Researcher: The starting design is a nanobody against an SRPBCC family protein from Halobacteria.

Target: MDEPAAPIDEPALEAIRDLAQTHSLVNRIQTEQTGSTLSLLIVDLDRDRYPDQVADVRLEIQWYRNDDYNFHYVEHQSSNRVWQCRWDRHPNSHTTRAHFHPPPDASAADAVADQPPDRHPSALFTRTMANARDRISDLWETVE

Starting nanobody: EVQLVESGGGLVQAGGSLRLSCVASGITSGIKFMAWYRQPPGNERDWVATIFLRQIFYADSVKGRFTVSRDNAKNTLYLQMNSLEPEDTATYYCWDIANKIWGQGTLVTVSS

Backbone model:
Amino acid sequence: MDEPAAPIDEPALEAIRDLAQTHSLVNRIQTEQTGSTLSLLIVDLDRDRYPDQVADVRLEIQWYRNDDYNFHYVEHQSSNRVWQCRWDRHPNSHTTRAHFHPPPDASAADAVADQPPDRHPSALFTRTMANARDRISDLWETVE
Amino acid sequence: EVQLVESGGGLVQAGGSLRLSCVASGITSGIKFMAWYRQPPGNERDWVATIFLRQIFYADSVKGRFTVSRDNAKNTLYLQMNSLEPEDTATYYCWDIANKIWGQGTLVTVSS
């Protein structure tokens, strides 16, 4: 049975944007519209915080009024490889509604159950940014 | 190449505890993105837990009873299993997500 798509929660995306604007890892914020409605928040991270092997890095964020969401972390590496993972909440036949797609491919087949501490947009953004900080530290340990 | 060796399995009474170890050798990326799976007798492998950097994800059936930890100096992933139940009886495997490599497994038997 197909569930009707919930509309985008624009106030939730605006709250995330406001948090991102003050975060030290954030370089630039972009938005995409579908018609007149904000549909996607793109948070470009400060690539200078990363080792040279990472050419670009961003978060792509969606949040819906039924508290479904997508937080997609993407690194475009200097080798032309993409390293990505994703925290989702939406119906899933293989695992729980909240789930995580591990790196490097964020493939659907590898999704695992996620138990976020809170379904609040700001809490999930904060968790995702803490993960980005941990990823930066991990990458630098490999270089050093 | 990455190799994974699990240990710590054995026979334990219901309500007891065991700690499993998975020692990774080879390339250093292994214990950053690893998982525990288990295969009950005559059944498919079931996901138990995943460690991704500092995030840890658990199957609902083990949350609150099992804890994943790691020791980077020893390249070892741990699974602390408390409040064991007979349905936890299985061969436990560690899995390197990035390299797609399984360990050999360690058998846990929980008697009622």

How does it sit?

Modeller: All structures and binding outcomes here are computed estimates, with nothing measured. Numbering runs sequentially along each chain, without an antibody scheme. The binder's CDR2 lies between target strands bearing Trp83, Trp87 and Phe100 and a helix bearing Asp134, Arg135 and Asp138. From CDR1, Lys32 forms a salt bridge with that Asp138, while framework residues meet the target loop from Val112 to Gln115.

Researcher: Each round modifies the best design so far, the parent sequence. What does L53D in the binder's CDR2 do?

Modeller: Predicted binding is much weaker. Leu53 rests against the target's Asp134, Arg135 and Asp138, and with aspartate there is no reliable bound model. A new negative charge beside two acids probably repels them, and hydrophobic contact is sacrificed too.

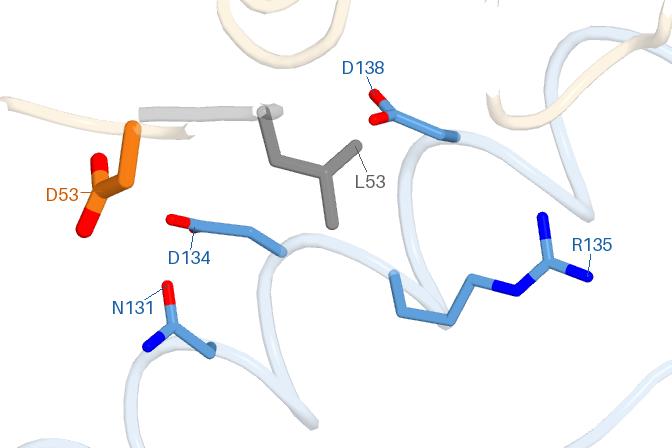
L53D beside target Asp134, Arg135 and Asp138, with the old side chain gray, the new one orange and target residues blue. These views use one predicted model apiece and draw its polar contacts as dashes; the text goes by what most predictions agree on, which may be fewer bonds.

Researcher: And T50D with Y58Q, both in CDR2?

Modeller: The pair is predicted to be very harmful. Thr50 only grazes the target's Val112, and Tyr58 makes a backbone hydrogen bond to its Gln115. The variant has no dependable placement. Burying a charge near valine could be costly, but either replacement may be responsible.

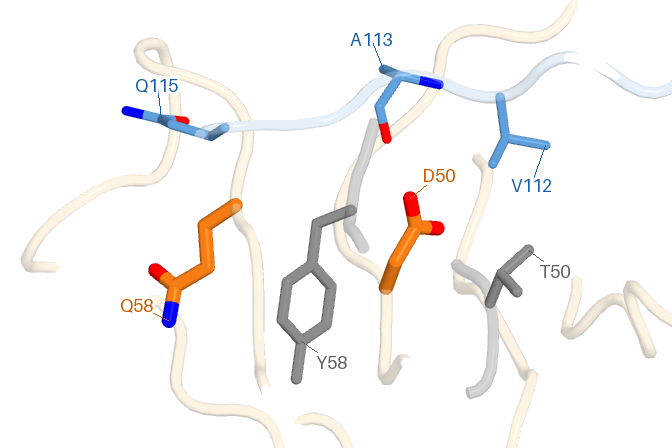
T50D and Y58Q near target Val112, Ala113 and Gln115.

Researcher: What about F52S and Q55N in the same loop?

Modeller: This is expected to be a weaker binder. Phe52 nestles among the target's Trp83, Cys85, Trp87, Phe100, Pro103 and Asn131, whereas serine reaches only Phe100. Asn55 keeps glutamine's hydrogen bond to target Asn131 but loses Trp87. Emptying an aromatic pocket is a plausible cause, though the replacements are not separated. New CDR3 contacts with target Pro102 and Asp105 do not compensate.

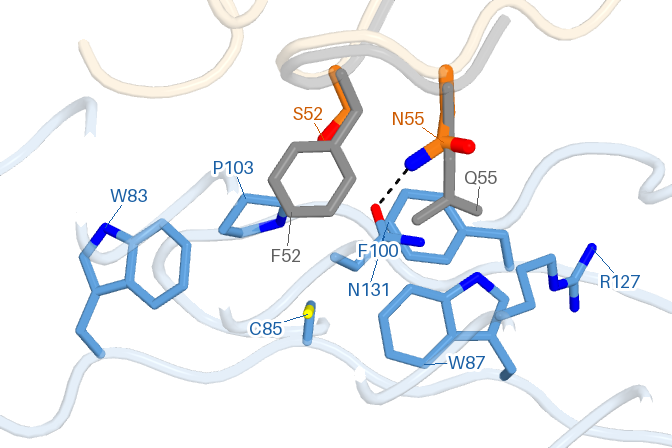
F52S and Q55N among target Trp83, Trp87, Phe100 and Asn131.

Researcher: How does R54L with Y58T fare?

Modeller: Predicted binding is far weaker, and no credible complex emerges. Leucine cannot reproduce Arg54's salt bridge to the target's Asp134, which may matter, but Tyr58 loses its ring at the same time.

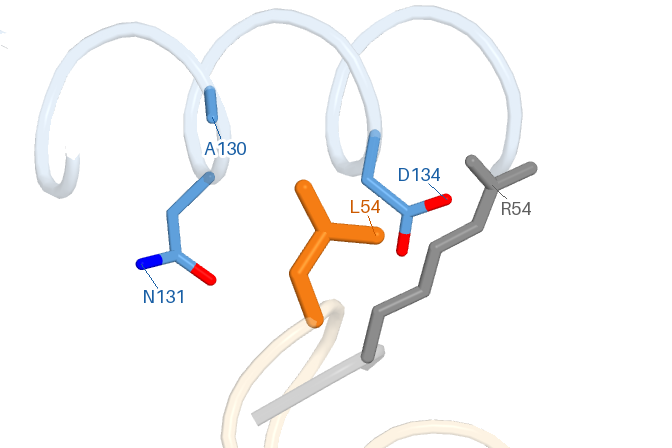
R54L near target Ala130, Asn131 and Asp134.

Researcher: Suppose the replacement is L53M.

Modeller: It is predicted to be harmful. Methionine touches the same target residues as leucine, Asp134, Arg135 and Asp138, so the contacts do not explain the drop. Perhaps branched leucine fits the helix better than a flexible chain.

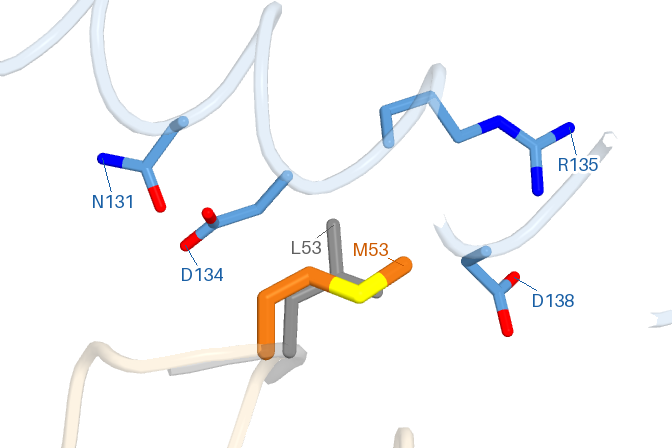
L53M against target Asp134, Arg135 and Asp138.

Researcher: And L53M together with Y58D?

Modeller: Predicted binding is again weaker than for the parent sequence. Met53 retains the helix contacts, but Asp58 only brushes the target's Ala113 and Gln115, without the backbone hydrogen bond. The binder's Gln55 also stops stacking against target Trp87. Since L53M is unfavorable alone, aspartate's share is unclear.

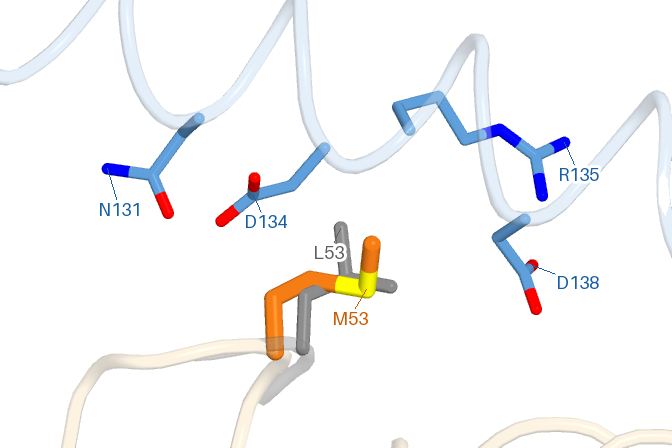
L53M beside target Asn131, Asp134, Arg135 and Asp138.

Researcher: What happens with T50W and Y58T?

Modeller: The result is expected to be a much weaker binder, with no trustworthy position on the target. Tryptophan may be too bulky where Thr50 skims target Val112. Tyr58's bond to target Gln115 uses the backbone, so any harm from threonine might be indirect. The starting design remains the parent sequence.

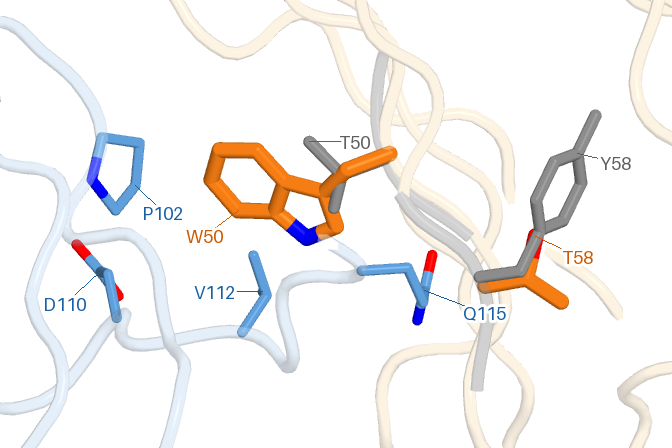
T50W and Y58T near target Pro102, Asp110, Val112 and Gln115.

Researcher: What does F33Y do in CDR1?

Modeller: Predicted binding is stronger, and this becomes the parent sequence. Phe33 lies against the target's Trp83 and Pro103. Tyrosine keeps Trp83, gives up Pro103, and hydrogen bonds to Arg135 and Asp138. Its hydroxyl seems well suited to this border between aromatic and charged surfaces.

Elsewhere, the binder's Ile97 meets target Pro102, and Lys100 pairs with Asp105. Gln55 trades packing on target Trp87 for a hydrogen bond to Asp114, while Asp60 loses its bond to target Gln115.

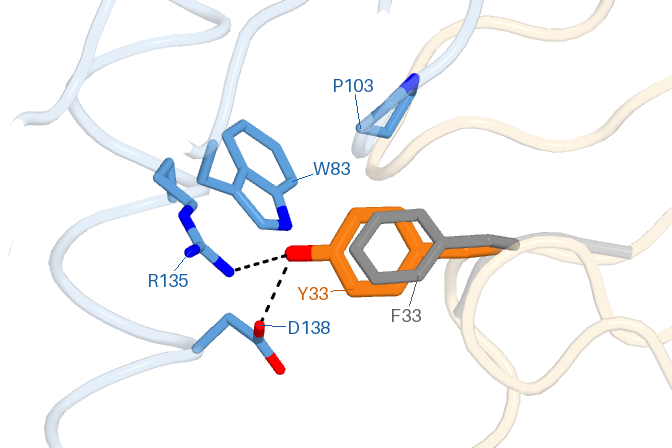
F33Y among target Trp83, Pro103, Arg135 and Asp138.

Researcher: On that background, what about L53T?

Modeller: It is predicted to be very harmful. Leu53 here covers the target's Asp134 and Arg135. Threonine keeps Asp134 and adds a hydrogen bond to Asn131, but loses Arg135. The new bond apparently cannot replace leucine's nonpolar bulk.

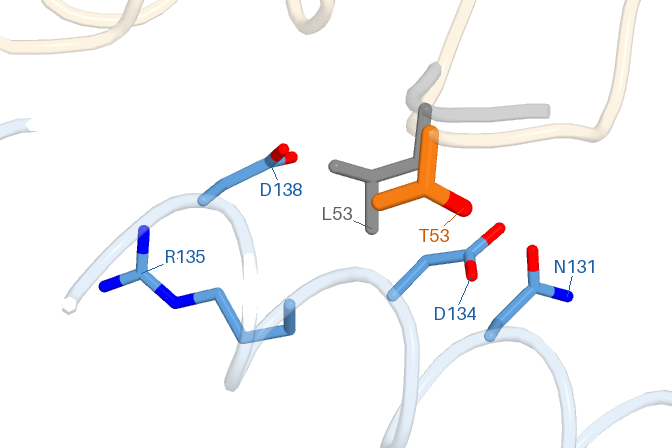
L53T near target Asn131, Asp134 and Arg135.

Researcher: And R54K next door?

Modeller: Predicted binding is essentially unchanged, so the parent sequence stays. Lysine preserves arginine's packing and salt bridge with the target's Asp134, suggesting that either positive side chain serves. The binder's Gln55 and Asp60 revert to their starting contacts with no evident benefit.

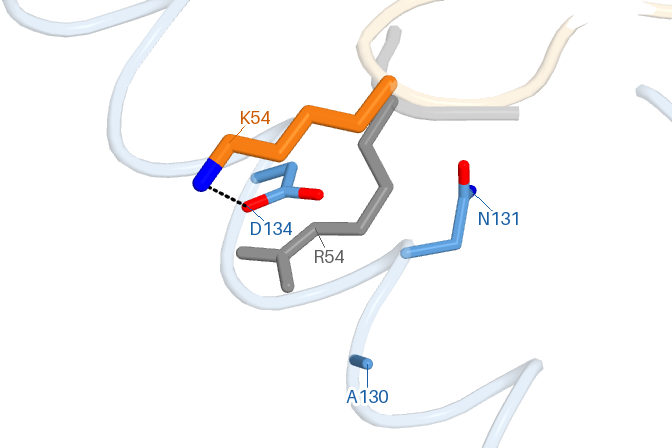
R54K beside target Ala130, Asn131 and Asp134.

Researcher: What about I97L in CDR3?

Modeller: That is predicted to be harmless, but brings no gain and is not kept. Both side chains lean on the target's Pro102, which seems indifferent to where they branch.

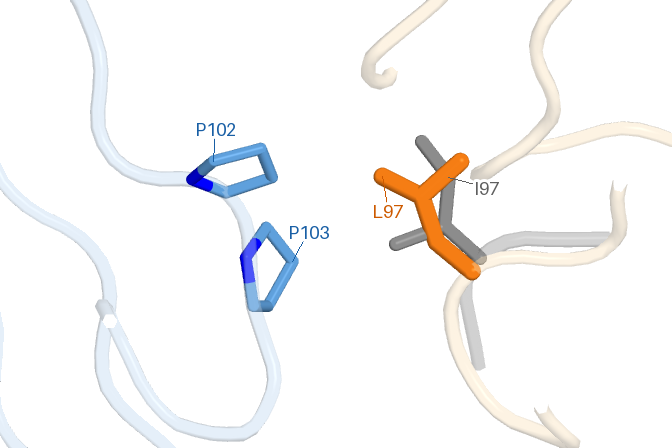
I97L next to target Pro102 and Pro103.

Researcher: And its neighbor, A98L?

Modeller: This is expected to be a stronger binder, and it joins F33Y in the parent sequence. Ala98 has no lasting contact, whereas leucine reaches the target's Trp83, Pro103 and Pro104, probably covering hydrophobic surface that alanine leaves exposed. The binder's Ile97 leaves target Pro102, and Arg54 picks up target Ala130.

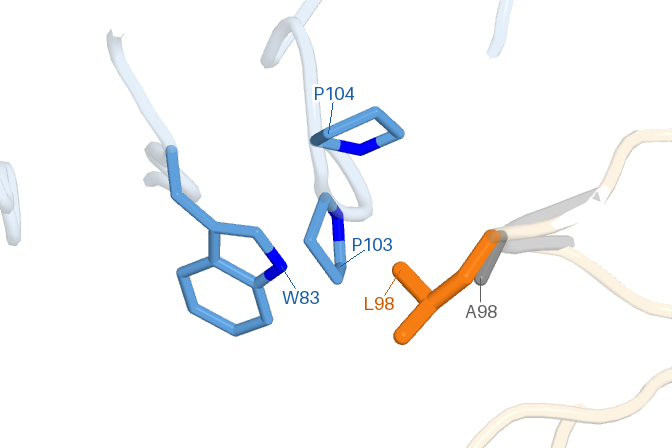
A98L with target Trp83, Pro103 and Pro104.

Researcher: How about G30N in CDR1 with F57Y in CDR2?

Modeller: Together they are predicted to be helpful, and both are carried forward. Gly30 makes no persistent contact, but asparagine hydrogen bonds to the target's Asp138. Tyr57 keeps phenylalanine's packing on target Phe100 and Asp114, drops Val112, and hydrogen bonds to Trp87. The binder's Leu53 regains target Asp138, while Arg54 leaves Ala130 and Gln55 loses its bonds to Trp87 and Asn131. Either replacement, or both, could supply the gain.

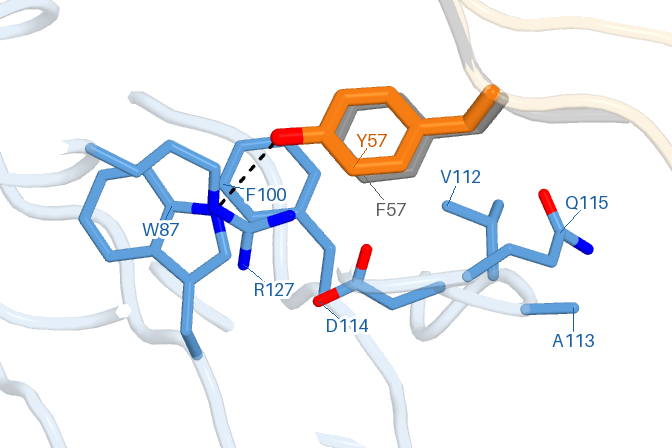
F57Y among target Trp87, Phe100, Val112 and Asp114.

Researcher: What follows from F52K with Y57M?

Modeller: Predicted binding is much weaker, with no convincing bound arrangement. Lysine would put a charge in the target's aromatic pocket, where Phe52 sits, and methionine cannot make Tyr57's hydroxyl bond to target Trp87. Both are plausible costs.

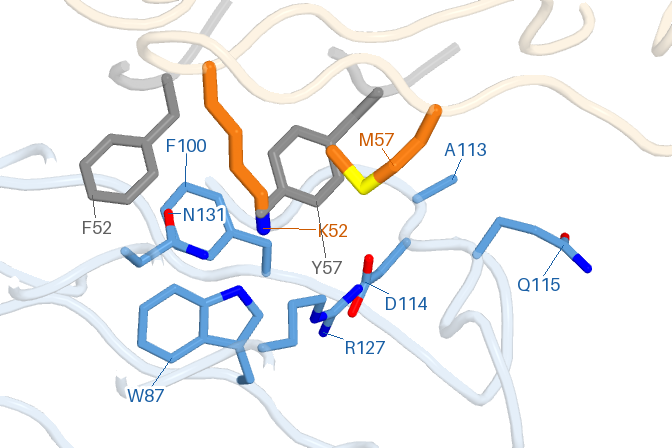
F52K and Y57M near target Trp87, Phe100 and Asp114.

Researcher: And Y57H alone?

Modeller: The replacement is predicted to be harmful, and the parent sequence stands. Histidine still touches the target's Phe100 and Asp114, but hydrogen bonds to Asp114 instead of Trp87. The binder's Gln55 returns to Trp87, and Asp60 loses its bond to target Gln115. Tyrosine's longer reach and larger ring probably fit better.

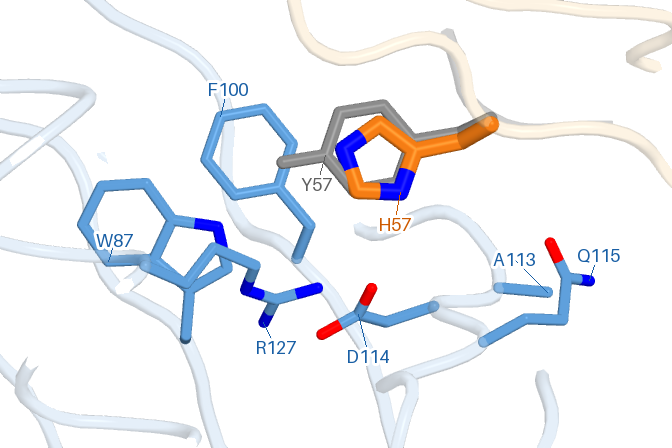
Y57H beside target Trp87, Phe100 and Asp114.

Researcher: Which design is best overall?

Modeller: The one carrying G30N, F33Y, F57Y and A98L. Its modelled interface is confident, and its predicted binding is far stronger than at the start.

Final nanobody: EVQLVESGGGLVQAGGSLRLSCVASGITSNIKYMAWYRQPPGNERDWVATIFLRQIYYADSVKGRFTVSRDNAKNTLYLQMNSLEPEDTATYYCWDILNKIWGQGTLVTVSS

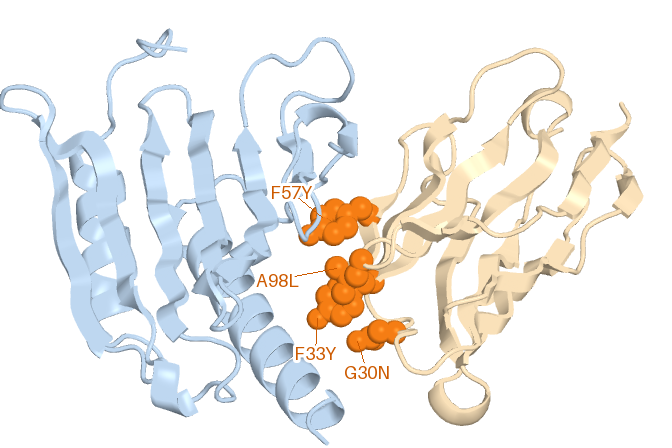
The final complex, with the target pale blue, the binder pale orange and side chains that differ from the start as orange spheres.

Researcher: So what does this target want from a binder?

Modeller: The predictions favor hydrophobic cover for its aromatic and proline-rich surface, with polar groups at the edges. On the binder, that means Phe52 in the pocket, Leu98 against target Trp83 and Pro103, and isoleucine or leucine at 97. Tyr33 links target Trp83 to the charged helix, and Tyr57 spans target Phe100 and Trp87.

Along that helix, they favor Leu53 over aspartate, methionine or threonine, arginine or lysine at 54 facing target Asp134, and Lys32 pairing with target Asp138 and Glu141. Asn30 adds a bond to Asp138, though its own benefit is unresolved.

They argue against serine or lysine at 52 and against disturbing Thr50 or Tyr58, with the caution that those replacements appear only in pairs. An added hydrogen bond is not enough by itself: the favored designs gain polar contacts while keeping their hydrophobic packing.